Engineer: The surface our nanobody covers is a largely helical face of ENY2, a transcription and mRNA export factor from Ascarididae, with hydrophobic side chains bordered by charged ones.

Target sequence: MSTSGQPVTKAALERRFIESGEGDRMKELLLQRLRETGWVEEVENMCRNVIQTKGIEQVTLEEVVAEVKGQARRAVPDEVKRELMQNIRTFLQQESGINDL

Starting nanobody: EVQLVESGGGTVQPGGSLRLSCEVSGTDPFIDAVGWDRQAPGKQRELVATIDTDGTLNYADSVKGRFAISRDKDKNTVYLEMNNLKPEDTAVYYCDVEFDFSFIGFSFNSWGQGTQVTVSS

Analyst: All structures and outcomes here are computed predictions, and real binding may differ. Numbering runs sequentially along each chain, without an antibody scheme.

Engineer: The starting design is our reference. Its CDR3 residues F101 and F108 both touch target L84 and M85, with F101 also reaching I88, and F108 reaching V76 and K81. What does F101->Y + F108->Y do?

Analyst: Predicted binding is weaker. Both tyrosines lose M85 and keep their other partners. Hydroxyls may suit this greasy patch poorly, though neither substitution can be blamed individually.

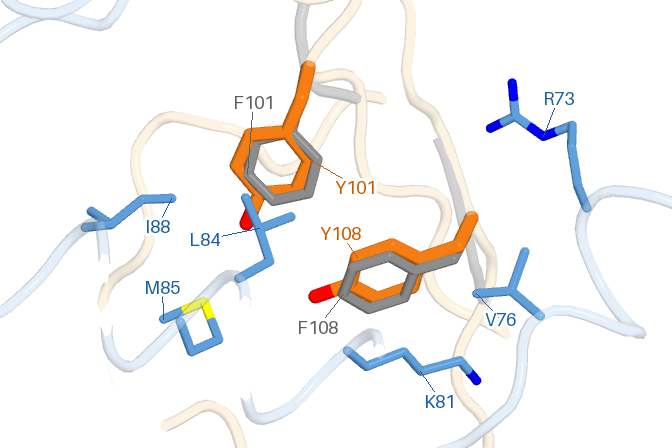
F101->Y + F108->Y near target V76, K81, L84, M85 and I88, with old side chains gray, new ones orange and target residues blue. Each close-up shows one of several predicted models, with close polar atoms joined by dashes; the description keeps to bonds found in a majority of the models.

Engineer: N109 in CDR3 hydrogen-bonds to target R73, touches R74, and bonds through its backbone to R73 and K81. How does N109->S fare?

Analyst: It ranks worse. Only the backbone bond to K81 survives, so in this setting serine seems to anchor the loop less well beside the arginines.

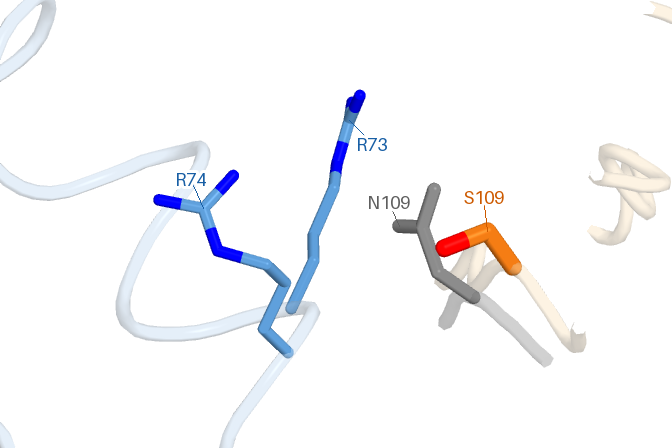
N109->S beside target R73 and R74.

Engineer: Next is F103->I, replacing a CDR3 ring that lies against target E14, F17, I18 and G23.

Analyst: That candidate underperforms badly in silico, and the prediction cannot place it reliably. Isoleucine is hydrophobic too, so the site probably needs the ring's size and flat shape.

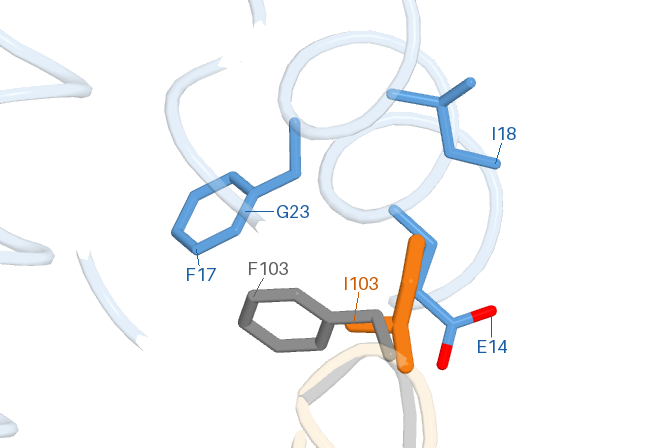
F103->I with target E14, F17, I18 and G23.

Engineer: F106, also in CDR3, sits among target L30, L34, V76 and L84. What about F106->M?

Analyst: Predicted affinity is lower. Methionine holds L34 and V76 but loses L30 and L84. A slim, flexible chain likely fills this hollow less completely.

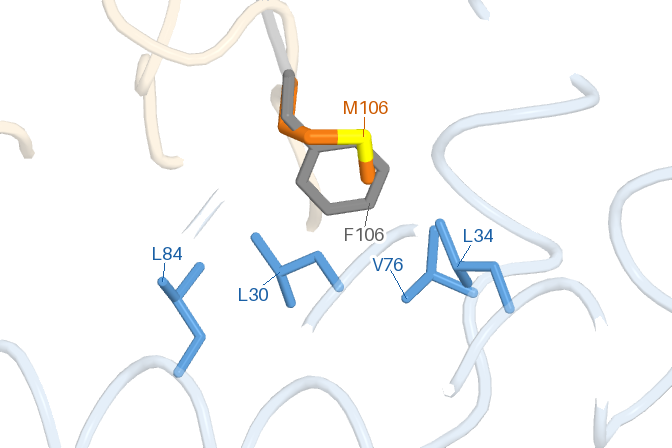
F106->M among target L30, L34, V76 and L84.

Engineer: N109->Q + S110->G changes the asparagine that meets target R73, R74 and K81, plus its CDR3 neighbor, which only grazes K81.

Analyst: The pair is expected to hurt. With no dependable bound arrangement, the contacts cannot tell us whether the longer amide or the flexible glycine is responsible.

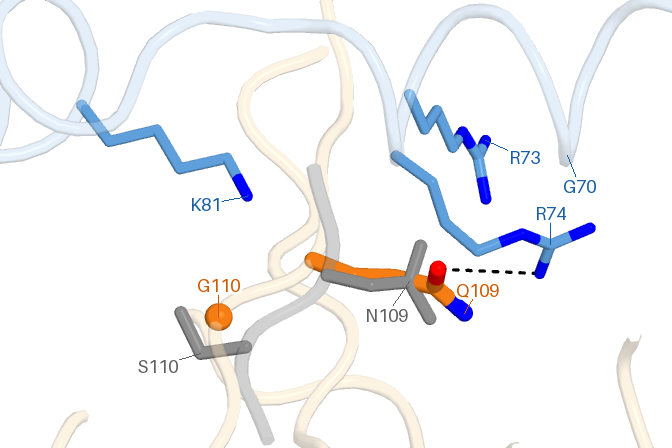
N109->Q + S110->G near target G70, R73, R74 and K81.

Engineer: I104 in CDR3 rests against target G23, K27 and L84. What happens with I104->D?

Analyst: Predicted binding is much weaker, and the binder's placement becomes uncertain. Although K27 could offer a positive partner, burying a carboxylate near L84 probably costs more than that would repay.

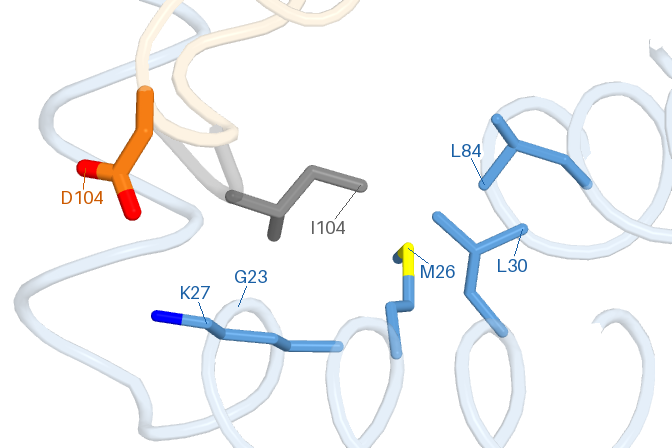
I104->D laid onto the reference pose, with target G23, M26, K27, L30 and L84.

Engineer: Over in CDR1, D28 just brushes target M85 and L101. And D28->A?

Analyst: It outperforms the reference in silico and takes its place. Alanine has no lasting target contact, but binder S102 gains a backbone hydrogen bond to target E14, F103 reaches target I88, and F106 trades target L84 for W39. Any benefit looks indirect.

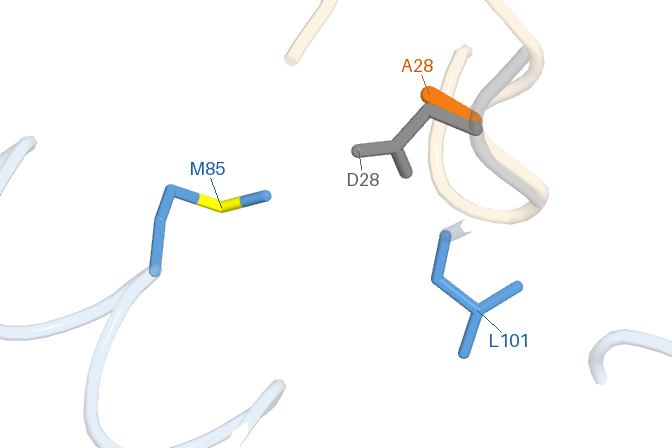
D28->A near target M85 and L101.

Engineer: With A28 in place, take S110->G alone. The serine makes only glancing contact with target K81.

Analyst: It ranks far worse, with no trustworthy pose. That faint contact hardly explains it; glycine may loosen the end of CDR3. It could also account for the earlier N109->Q + S110->G result, leaving glutamine's effect unknown.

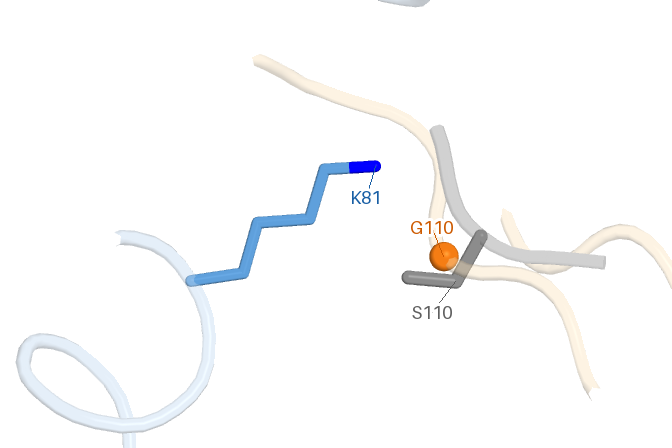
S110->G beside target K81.

Engineer: F30 in CDR1 now leans on target K10, L13 and E14. What does F30->G give?

Analyst: Much lower predicted affinity. Glycine leaves the target, and the backbone bonds from binder D100 to target K10 and binder S102 to target E14 disappear. A few contacts form elsewhere, but the ring seems to brace CDR3 as well as cover this helix.

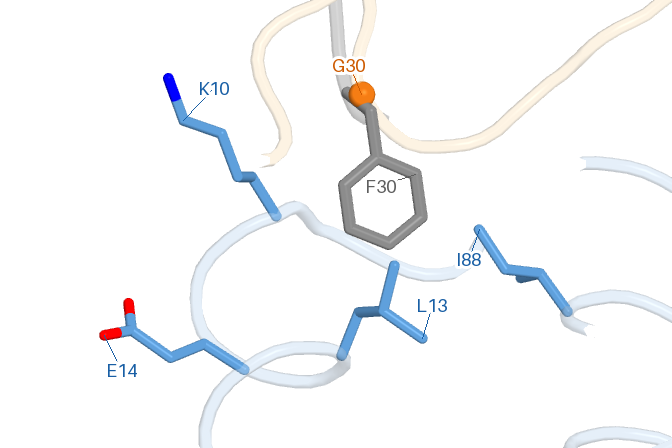
F30->G with target K10, L13, E14 and I88.

Engineer: F108->R replaces the CDR3 ring that meets target V76, K81, L84 and M85.

Analyst: This is expected to hurt a great deal. No convincing complex emerges. Arginine would bring positive charge into a hydrophobic site beside K81, a plausible double penalty.

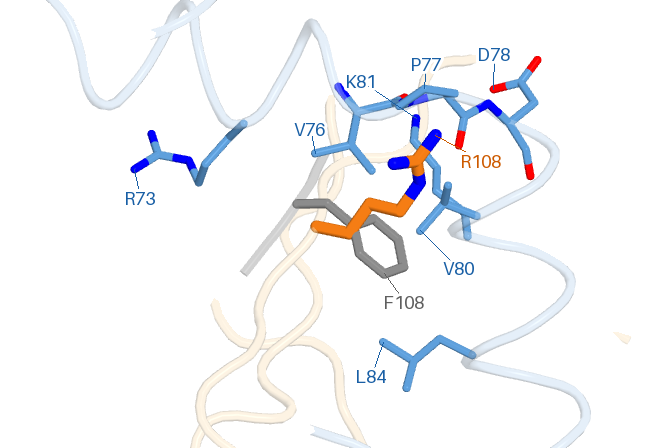
F108->R laid onto the reference pose, with target R73, V76, P77, D78, V80, K81 and L84.

Engineer: E98 in CDR3 touches target R73 and forms a salt bridge with it, while N109 meets R73, R74 and K81. How does E98->L + N109->S compare?

Analyst: Predicted binding is stronger, and this becomes the reference. Leucine lies against R73 without the salt bridge. Serine now keeps the backbone bonds to R73 and K81 and touches both arginines. Binder S110 gains a hydrogen bond to K81, and framework R45 meets target R74 despite their like charges. Leucine may suit the arginine's hydrocarbon stem, but it is never tested alone, so credit goes to the pair.

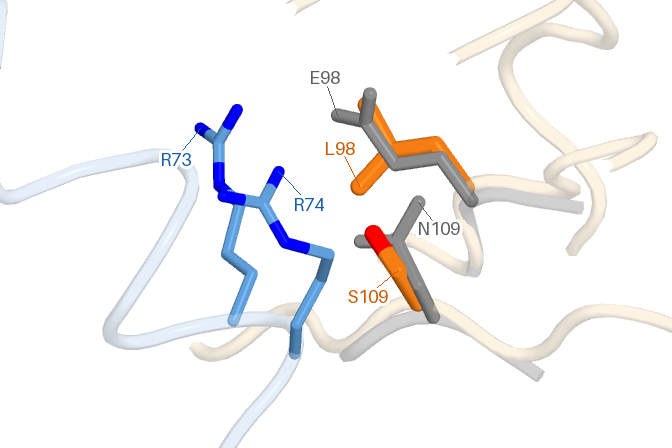
E98->L + N109->S beside target R73 and R74.

Engineer: S107 in CDR3 only skims target R73. What about S107->W?

Analyst: The candidate ranks far worse, and its position on the target is unresolved. There may be no room for so large a ring between binder F106 and F108.

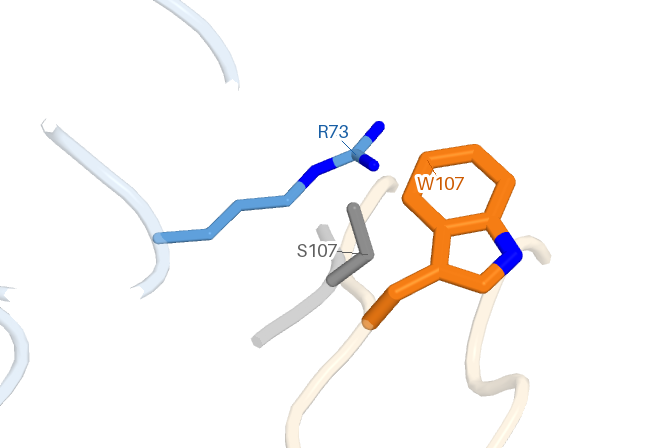
S107->W beside target R73.

Engineer: F103 currently touches target E14, F17, I18, G23 and I88. How does F103->H do?

Analyst: It underperforms in silico. Histidine hydrogen-bonds to E14 and stays against F17 and I18, but loses G23 and I88. Polar bonding apparently does not make up for the lost hydrophobic coverage.

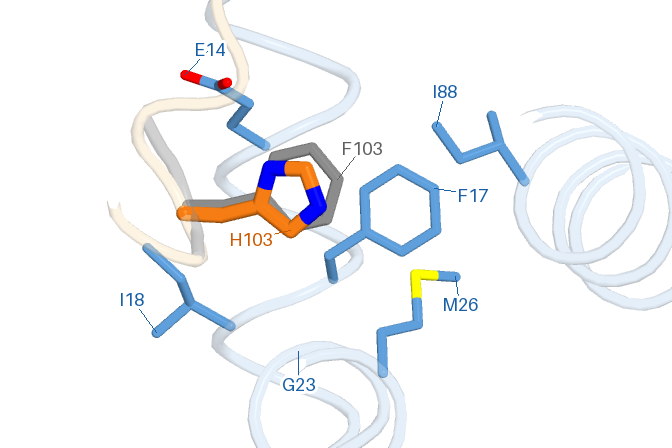
F103->H with target E14, F17, I18, G23, M26 and I88.

Engineer: L98->V + F103->T shrinks both the leucine against target R73 and that same ring.

Analyst: Predicted affinity is much lower. The binder shifts, with valine still on R73 and threonine bonding to target E14 and touching I18, but missing F17, G23 and I88. The other results at 103 make the lost ring a likely cause, though valine may contribute.

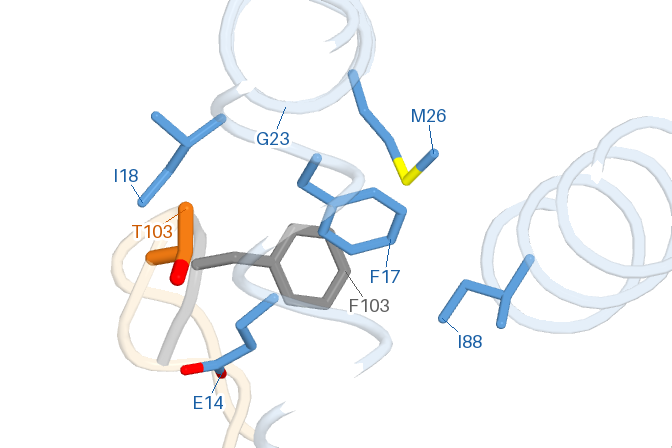
F103->T with target E14, F17, I18, G23, M26 and I88.

Engineer: S102 in CDR3 has a backbone hydrogen bond to target E14. What follows from S102->V?

Analyst: The ranking is essentially unchanged, so the reference keeps serine. Valine preserves the bond, which presumably needs no particular side chain on the binder.

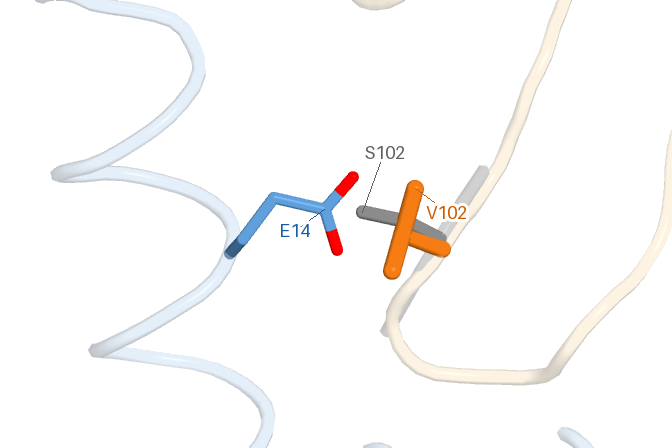
S102->V beside target E14.

Engineer: A28 in CDR1 makes no consistent contact with the target. What does A28->D, restoring the original residue, do?

Analyst: It ranks better and is the new reference. Aspartate grazes target M85, binder F30 picks up target E14, and binder E1 loses a salt bridge to target R89. These contacts do not explain the reversal. Each direction has now been favored once, so the preference may depend on residues 98 and 109, or reflect variation in the predictions.

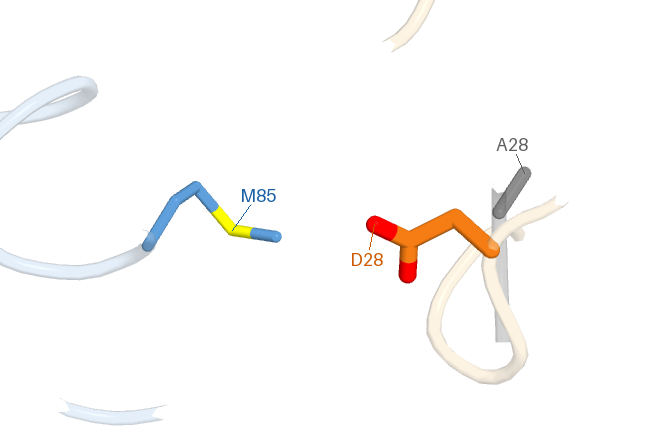
A28->D near target M85.

Engineer: D100 in CDR3 holds target K10 through a salt bridge and a backbone hydrogen bond. And D100->S?

Analyst: Predicted binding is about the same, and aspartate stays. Serine keeps the backbone bond without the salt bridge, suggesting that this charge pair adds little, perhaps because water competes for it.

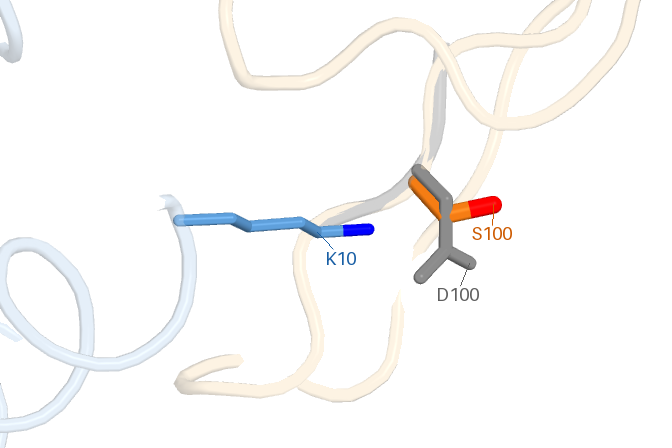
D100->S beside target K10.

Engineer: F106 now contacts target L30, L34 and V76. How does F106->L fare?

Analyst: It underperforms by a wide margin in silico. Leucine only brushes target L30, L34 and L84, and loses V76. As with methionine, being hydrophobic seems insufficient without the ring's bulk and reach.

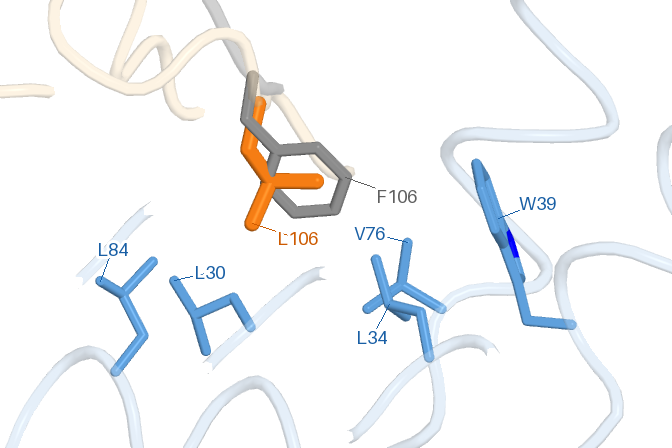
F106->L among target L30, L34, W39, V76 and L84.

Engineer: N58->K + D100->S combines a CDR2 position that has no regular target contact with the aspartate paired to target K10.

Analyst: The candidate ranks level with the reference and is not carried forward. Lysine stays clear of the target, and serine again keeps the backbone bond. Since D100->S alone is neutral, N58->K appears neutral too.

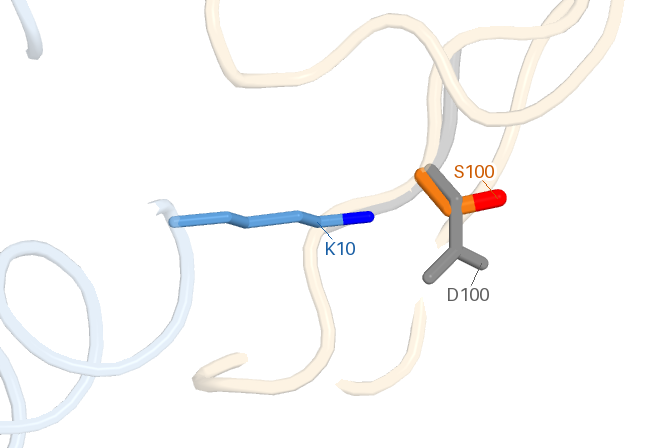
D100->S next to target K10.

Engineer: Which design comes out best overall?

Analyst: The reference with D28 restored, which differs from the start only by E98->L + N109->S. It ranks far better than the starting design, and its interface is predicted with confidence.

Final nanobody: EVQLVESGGGTVQPGGSLRLSCEVSGTDPFIDAVGWDRQAPGKQRELVATIDTDGTLNYADSVKGRFAISRDKDKNTVYLEMNNLKPEDTAVYYCDVLFDFSFIGFSFSSWGQGTQVTVSS

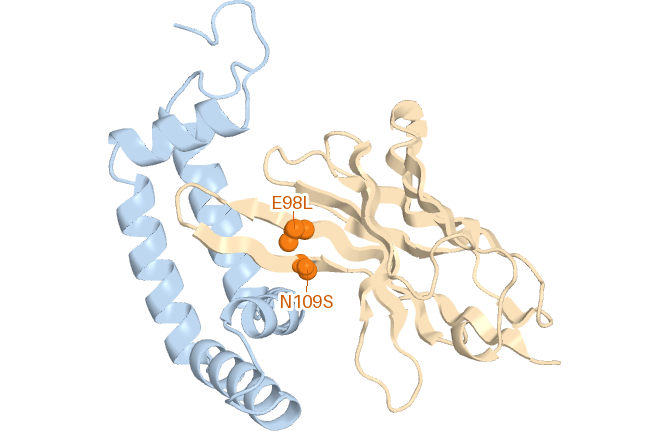
The whole final complex, with the target pale blue, the binder pale orange and side chains that differ from the start as orange spheres.

Engineer: So what does this target want from a binder?

Analyst: The predictions favor a hydrophobic CDR3 rich in phenylalanine. Binder F103 covers the patch around target F17 and I18, F106 fills the hollow at L30, L34 and V76, and F101 and F108 flank M85. Binder I104 supplies a nonpolar contact with target L84, while F30 in CDR1 covers target K10 and L13.

Beside target R73 and R74, they favor binder L98 together with S109, although that serine alone ranks worse. Serine is also preferred over the alternatives tried at 107 and 110. Binder positions 58, 100 and 102 tolerate the substitutions tried, and 28 has no consistent preference.

The changes to avoid, by these predictions, are smaller or more polar replacements for the rings, charge at 104 or 108, tryptophan at 107, and glycine at 30 or 110. Close hydrophobic fit and backbone hydrogen bonds appear to matter more here than salt bridges.